The target is UPF0102 protein BECKTC1821D_GA0114238_101334 from unclassified Candidatus Kentron, possibly a single domain of it: MPPGERGARAERAAEDYLRGKGMKTLARNHRCKFGEIDLILGENASDGSITIIFVEVRFRGNPRFGTGAESVDYRKRQRIIMAARHYLQQNPTLRDKPCRFDIVSISPRRKNGNDDICWIPAAFEA

The starting binder is a nanobody, numbered sequentially along its chain: QVQLQESGGGLVQAGGSLRLSCAASGNTFSLYPMGWYRQAPGKEREFVAAIYRSGRTYYADSVKGRFTISRDNAKNTVYLQMNSLKPEDTAVYYCASGGGDYWGQGTQVTVSS

Computed backbone of the complex, before any changes:
């Protein structure tokens, strides 16, 4: 499978997984000059408020727990944060909403056809 | 890099309490968000709670109001206070940091009815 198709499949799997947790997709592949975010979703709290969830999707070749080499490094995190700021500037009604940065790691699909998904809520902060 | 060691698991009756500890070694404990996860046999690992460097916390819906995550940067330790335990809380509990880069070996919590 070509790498671009693998990445797109991983992003769809992550999106479907998070939507199954009750989140709603706000944007896909948001980009600005200084960075990009794979997925942006909203999660409603019990009080009716919304939290904005910025998601980095990773595709792993090994279904084991992550290592240092598989982490979202400091520079990548800064680029995600810059893209998140850009998104909020373009969507002023969301600027005052709480936000969170999550990681979703997708491991290679097993023979039964289901990818192994590891969701890390609140994986880093701005 | 960070090495994590959980402790405090055990057998407890429903309605009881346990306090889990996660001792961190290494160079930069205070710079990482920390989290607790759990995995019951045959189930996917699930998120329990997270605490940022700033002290801000997040909880899974299933544990809100019953569990409290905290951290003590002077001791390089994260805690999970678990109250009003239910049999459904039975699992191996893992401490994690660095966006999932570092994981402990896990500690077993068993809640009997």
């Amino acid at each position: 499978m070509p790498p671009g198709e693998r990445g797109a499949r991983a992003e769809r799997a992550a999106e479907d997984y998070l939507r199954g947790k009750g989140m709603k997709t706000l944007a896909r592949n948001h980009r600005c000059k200084f960075g990009e975010i794979d997925l942006i979703l909203g999660e409603n709290a019990s009080d009716g408020s919304i939290t904005i969830i910025f998601v980095e999707v990773r595709f792993r070749g090994n279904p084991r727990f992550g290592t240092g080499a598989e982490s979202v490094d400091y520079r990548k995190r800064q680029r995600i944060i810059m893209a998140a700021r850009h998104y909020l500037q373009q969507n002023p009604t969301l600027r005052d909403k709480p936000c969170r940065f999550d990681i979703v790691s997708i491991s290679p699909r097993r023979k039964n056809g289901n990818d192994d998904i590891c969701w890390i809520p609140a994986a880093f902060e701005a | 890099q960070v090495q994590l060691q959980e402790s405090g698991g055990g057998l407890v009756q429903a309605g009881g309490s346990l306090r889990l500890s996660c001792a961190a070694s290494g160079n930069t404990f205070s710079l990482y968000p920390m989290g607790w996860y759990r995995q019951a046999p045959g189930k996917e690992r699930e998120f329990v709670a997270a605490i940022y460097r700033s002290g801000r916390t997040y909880y899974a819906d299933s544990v809100k109001g019953r569990f409290t995550i905290s951290r003590d940067n002077a001791k390089n330790t994260v805690y999970l206070q678990m109250n009003s335990l239910k049999p459904e809380d039975t699992a191996v509990y893992y401490c994690a940091s660095g966006g999932g880069d570092y994981w402990g070996q896990g500690t077993q919590v068993t809640v009997s009815s």

Every structure and binding outcome here is a computed prediction, with no experiment behind it.

The first candidate changes the binder's proline 33 to lysine and tyrosine 58 to valine, and is predicted to bind far more weakly than its parent, the starting design. Pro33, in CDR1, only grazes the target's Ala122, Ala123 and Phe124, while Tyr58, in CDR2, rests on the target's Arg100 and Ala122. The candidate has no reliable pose. Either a charge beside nonpolar residues or the loss of the ring could be responsible.

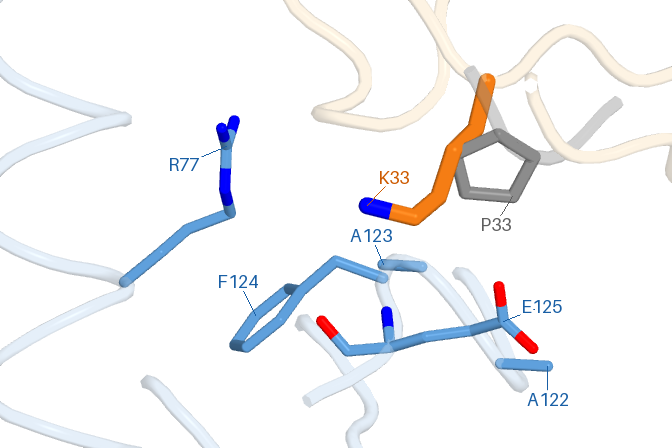
Proline 33 to lysine near the target's Ala122, Ala123 and Phe124, with the old side chain gray, the new one orange and target residues blue. Only one of the repeated predictions is pictured each time, with dashes for its possible hydrogen bonds; the text goes by what most predictions agree on, which may be fewer bonds.

Changing tyrosine 58 to glycine and aspartate 101 to histidine should also make predicted binding much weaker. Glycine strips away the side chain that covers the target's Arg100 and Ala122, and histidine removes a CDR3 negative charge at the edge of the target's Arg58 and Glu70. No convincing complex forms, and the effects cannot be separated.

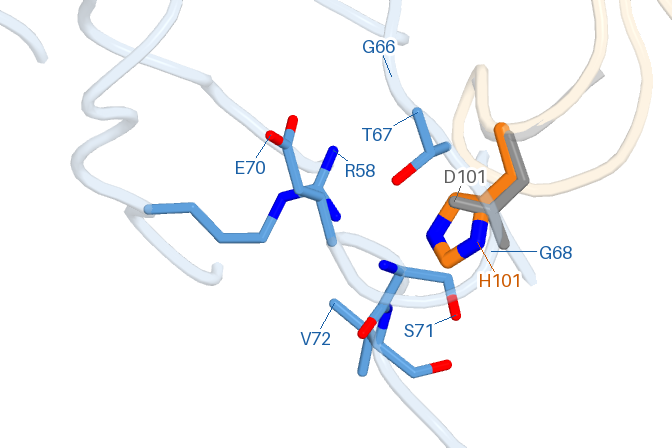
Aspartate 101 to histidine near the target's Arg58 and Glu70, with the candidate laid onto the parent's pose.

With proline 33 to leucine and tyrosine 52 to arginine, the candidate performs far worse than the parent in the prediction. Tyr52, in CDR2, lies against the target's Ala122 and Glu125. Arginine might seem a natural partner for that glutamate, but no dependable pose emerges. It may be a poor cover for the alanine, or losing the rigid proline may unsettle CDR1.

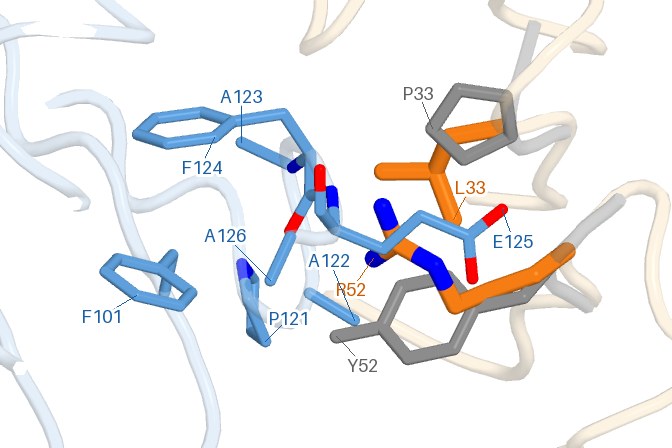
Tyrosine 52 to arginine and proline 33 to leucine beside target residues Pro121 to Ala126, with the candidate laid onto the parent's pose.

After tyrosine 52 to leucine and arginine 53 to tyrosine, modelled binding moves upward. Leu52 keeps the packing on the target's Ala122 and Glu125, and Tyr53 keeps the hydrogen bond that Arg53 made to Glu125 through its backbone. The binder's Ser54 now adds its own backbone bond to that glutamate. The pair may let CDR2 settle more closely around Glu125, and both replacements go into the new parent.

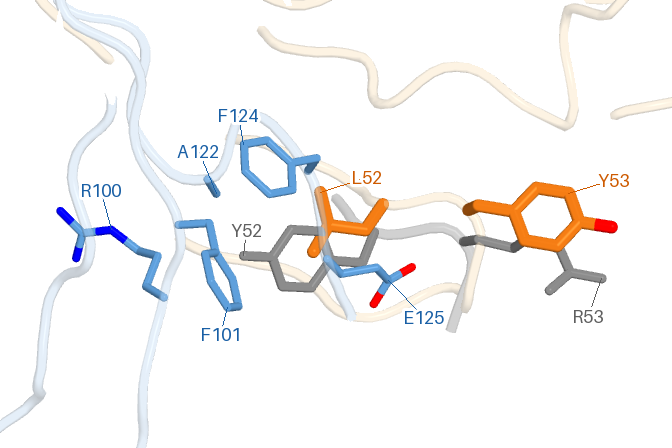
Tyrosine 52 to leucine and arginine 53 to tyrosine, with the target's Ala122, Phe124 and Glu125.

Taking tyrosine 53 to asparagine gives a predicted interface that is plausibly more stable. The backbone bond to the target's Glu125 survives, so it does not need the ring. Elsewhere, the binder's framework Glu44 gains a hydrogen bond to the target's Tyr17. Asparagine is comfortable in tight turns and may suit this loop, though the local contacts do not explain the gain. Asn53 is carried forward.

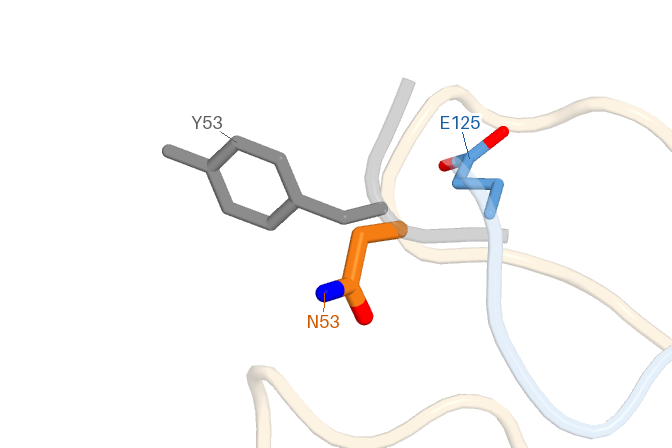
Tyrosine 53 to asparagine beside the target's Glu125.

The candidate with asparagine 53 to phenylalanine and arginine 56 to histidine is predicted to bind more weakly than the parent. Phe53 leans on the target's Glu125 without the backbone bond, and His56 gives up the arginine's glancing contact with Cys99 and Glu125. The link from the binder's Glu44 to Tyr17 also goes. Tyrosine kept the backbone bond at position 53, so a ring alone is unlikely to be the whole explanation.

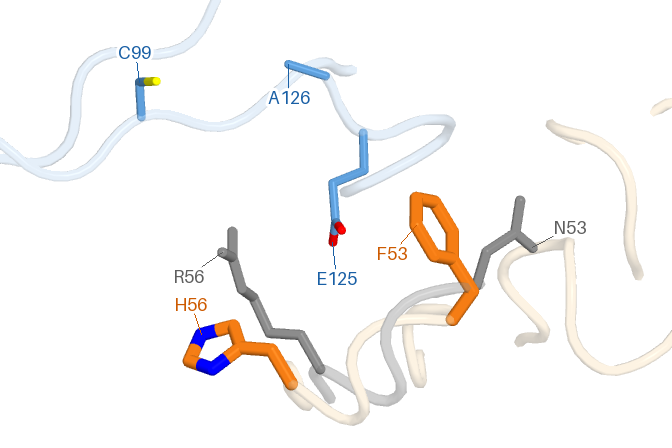
Asparagine 53 to phenylalanine and arginine 56 to histidine, with the target's Cys99, Glu125 and Ala126.

Replacing glycine 100 with proline is expected to weaken binding greatly. This CDR3 glycine only brushes the target's Arg58 and Ile120, yet changing it alone leaves no trustworthy pose. Glycine reaches backbone angles that proline cannot, so I suspect the loop needs that freedom, or simply has no room for a side chain.

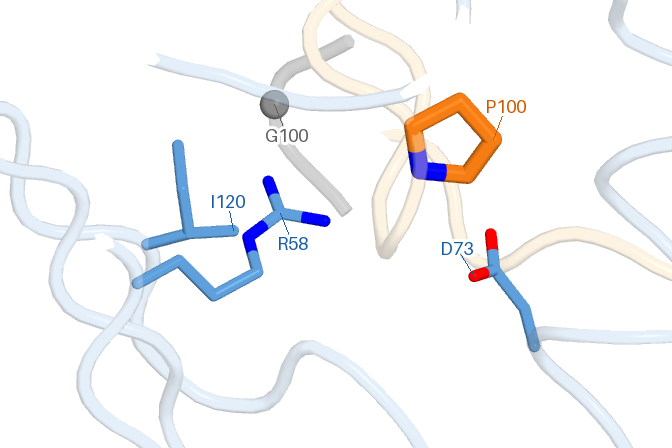
Glycine 100 to proline near the target's Arg58, Asp73 and Ile120, with the candidate laid onto the parent's pose.

With leucine 52 to phenylalanine and serine 54 to threonine, predicted performance is far below the parent's. Phe52 extends the packing from the target's Ala122 and Glu125 to Phe124, and the binder's Arg56 gains a salt bridge to Glu125. But although Thr54 keeps a side-chain hydrogen bond to that glutamate, the backbone bonds from positions 53 and 54 both disappear. Those bonds seem to be worth more than the added contacts.

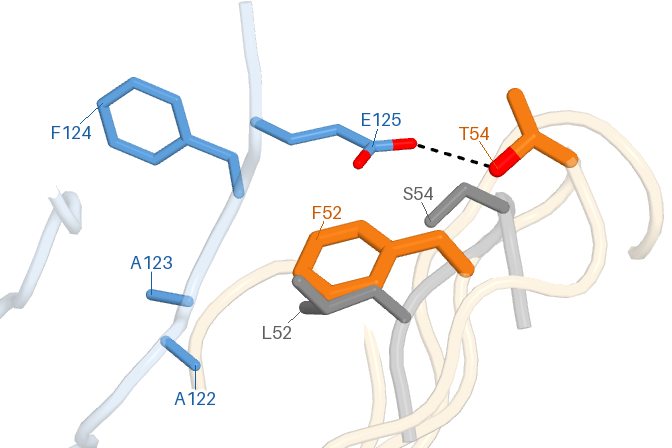
Leucine 52 to phenylalanine and serine 54 to threonine, with target residues Ala122 to Glu125.

Changing tyrosine 58 to phenylalanine moves modelled binding neither up nor down. The ring still sits on the target's Arg100 and Ala122, and the binder's Arg56 picks up a hydrogen bond to the backbone of Cys99, with no clear net benefit. The hydroxyl therefore looks dispensable, and the parent keeps its tyrosine.

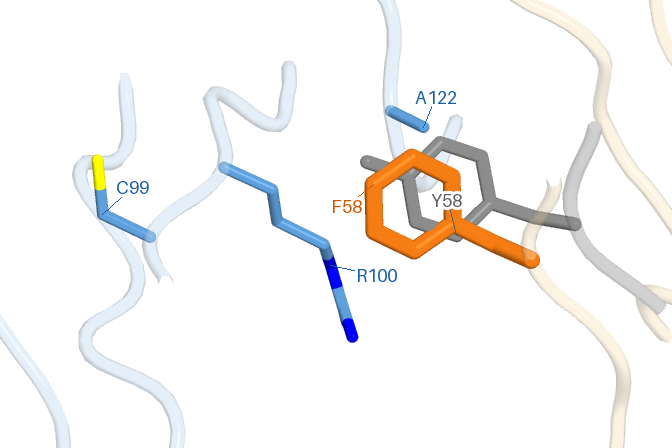
Tyrosine 58 to phenylalanine, with the target's Cys99, Arg100 and Ala122.

With glycine 99 to leucine and glycine 100 to valine, the predicted interface is plausibly much less stable. Both binder glycines skim the target's Arg58 and Ile120, and Gly99 also approaches Ile103 and Ala123. Such nonpolar neighbors might invite larger side chains, but the candidate finds no reliable pose. Crowding or stiffening of this short CDR3 could account for that.

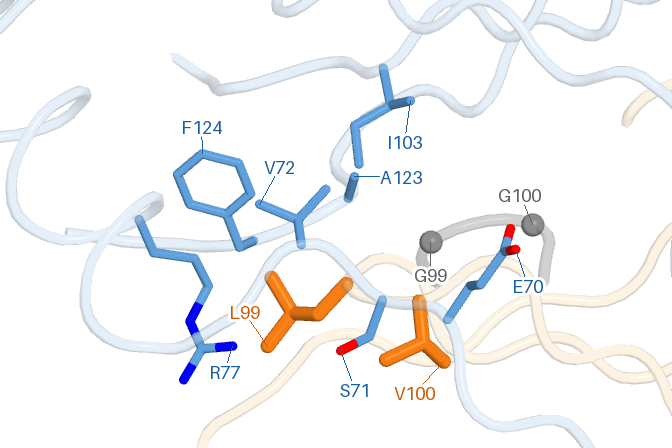
Glycine 99 to leucine and glycine 100 to valine, with the target's Val72, Ile103, Ala123 and Phe124.

The candidate with leucine 52 to serine and tyrosine 58 to asparagine is expected to bind much more weakly than the parent. Both original side chains press on the target's Ala122, with the leucine also against Glu125 and the tyrosine against Arg100. Small polar groups would bury less of this surface, which may be why no convincing complex forms.

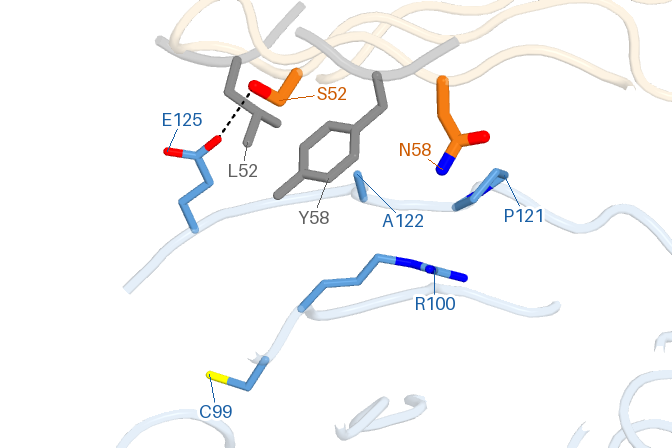
Tyrosine 58 to asparagine and leucine 52 to serine, with the target's Arg100, Ala122 and Glu125.

Changing phenylalanine 29 to isoleucine and tyrosine 58 to tryptophan should make predicted binding tighter. Position 29, in CDR1, has no lasting contact with the target before or after. Trp58 retains the target's Arg100 and Ala122 and spreads onto Thr51 and Cys99. The broader ring is the likelier source of the gain, though an indirect effect of Ile29 cannot be excluded. Both pass into the new parent.

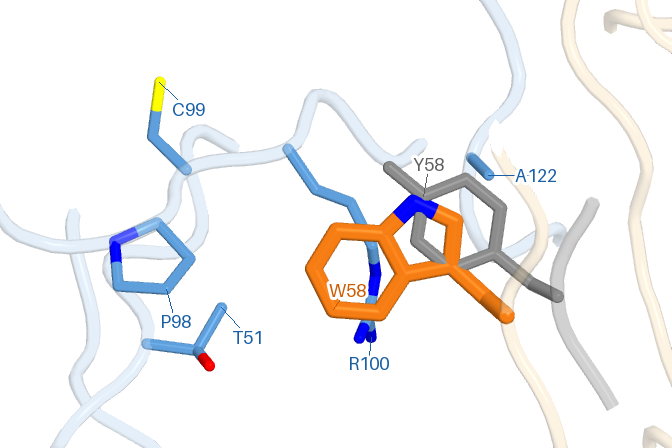
Tyrosine 58 to tryptophan, with the target's Thr51, Cys99, Arg100 and Ala122.

The candidate with leucine 52 to proline and glycine 100 to tyrosine fares far worse than the parent in the prediction, and has no dependable pose. Proline constrains the CDR2 backbone where leucine lay on the target's Ala122 and Glu125. Tyrosine brings a large ring to a spot where glycine just reached Ile120. Either could distort its loop.

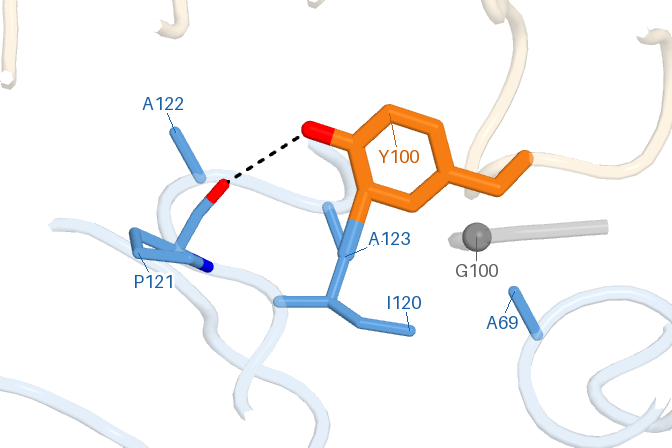
Glycine 100 to tyrosine near target residues Ile120 to Ala123.

After leucine 52 to alanine and serine 54 to threonine, modelled binding moves sharply downward, with no credible placement on the target. Alanine is probably too short to reproduce the packing on the target's Ala122 and Glu125. Threonine adds a branch where serine binds Glu125 through both backbone and hydroxyl. It appeared in an earlier large setback too, but again in company, so it remains only a suspect.

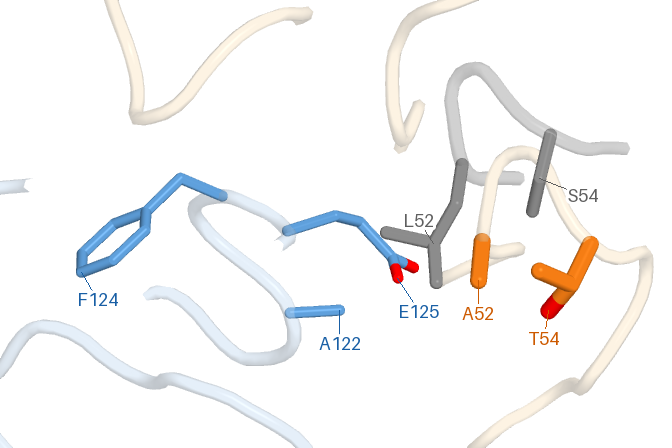
Leucine 52 to alanine and serine 54 to threonine, with the target's Ala122, Phe124 and Glu125.

Leucine 52 to asparagine with aspartate 101 to glutamate leaves a predicted interface that is plausibly far less stable. In this parent, Asp101 forms a salt bridge with the target's Arg58. Glutamate keeps the charge but lengthens the reach, while asparagine puts a polar amide where leucine covered Ala122. With no reliable pose, I cannot tell whether the longer acid would be tolerated alone.

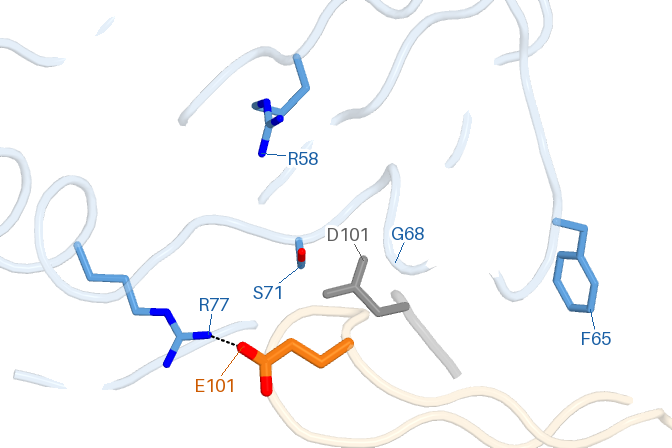
Aspartate 101 to glutamate, with the target's Arg58, Ser71 and Arg77.

The tryptophan 58 to threonine candidate is predicted to bind far more weakly than the parent. The packing across the target's Thr51, Cys99, Arg100 and Ala122 gives way to a faint touch on Pro121 and Ala122, and the nanobody adopts a different pose. As a lone replacement, this is good evidence that a broad ring here helps hold the binder in place.

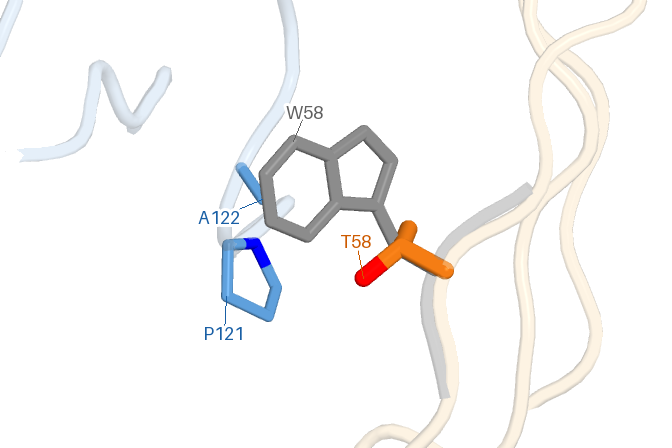
Tryptophan 58 to threonine near the target's Pro121 and Ala122, with the parent laid onto the new pose.

Introducing leucine 52 to lysine and glycine 100 to serine is expected to weaken binding greatly. Lysine could in principle pair with the target's Glu125, but it brings charge to the spot where leucine covers Ala122. Serine adds only a little bulk near the target's Ile120, though it restricts the backbone more than glycine does. No trustworthy pose remains to show which matters more.

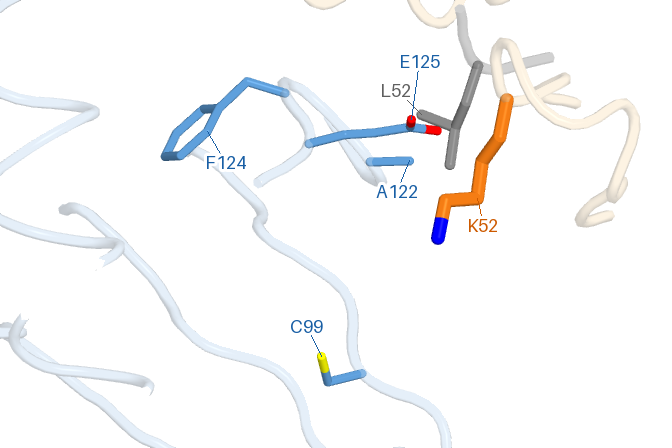
Leucine 52 to lysine, with the target's Ala122, Phe124 and Glu125.

With asparagine 53 to threonine and aspartate 101 to glycine, predicted performance falls far below the parent's. Thr53 keeps the backbone bond to the target's Glu125 and adds side-chain bonding and packing, but the binder's Ser54 loses its side-chain bond there. Gly101 trades the salt bridge to the target's Arg58 for a backbone bond with Gly68. The pose shifts, with the binder's Gly99 bonding to the backbone of Ala123 and its Trp103 resting on Gly66. These gains apparently do not make up for the lost anchors.

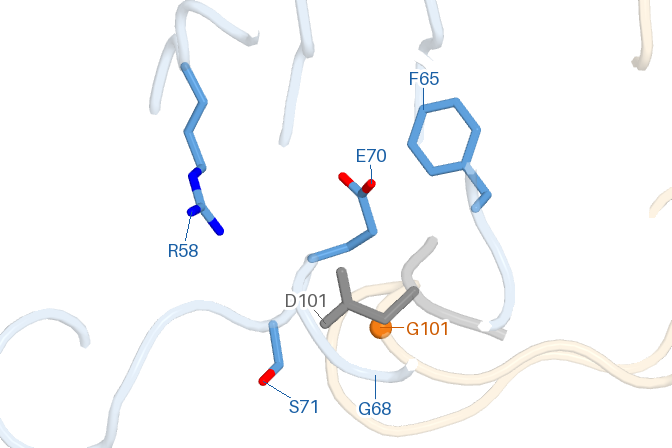
Aspartate 101 to glycine, with the target's Arg58, Gly68 and Glu70.

The best design overall carries Ile29, Leu52, Asn53 and Trp58. It is predicted to bind far better than the starting nanobody, with a confidently modelled interface: QVQLQESGGGLVQAGGSLRLSCAASGNTISLYPMGWYRQAPGKEREFVAAILNSGRTWYADSVKGRFTISRDNAKNTVYLQMNSLKPEDTAVYYCASGGGDYWGQGTQVTVSS

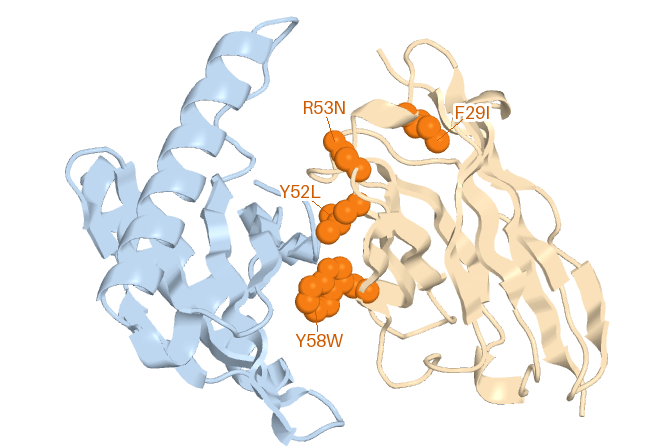
The whole final complex, with the target pale blue, the binder pale orange and the side chains that differ from the start as orange spheres.

The predictions favor a binder that covers the target's stretch from Ile120 to Glu125. The framework's Tyr37 and Trp103 rest on Ile120, its Phe47 on Pro121, and CDR1's Pro33 on Ala123. Polar anchors complete the site, with the binder's Asp101 paired to the target's Arg58 and its Glu44 engaging the helical Tyr17 and Lys21. The framework contacts are never varied, so their importance is inferred from the structure.

In CDR2, the predictions favor a large aromatic at position 58, with tryptophan reaching across the target's Thr51, Cys99, Arg100 and Ala122. They favor a medium-sized hydrophobic residue, leucine, at 52 against Ala122 and Glu125, followed by Asn53 and Ser54 holding Glu125 through their backbones and the serine hydroxyl. In CDR3 they favor keeping Gly99, Gly100 and Asp101.

The clearest things to avoid are a small side chain at binder position 58 and proline at 100. Small, polar or charged residues at 52, threonine at 54, and other changes to Pro33 or those CDR3 residues also look unfavorable, although each comes only in combination. Extra contacts do not appear to help when they cost the backbone bonds to the target's Glu125 or the salt bridge to its Arg58.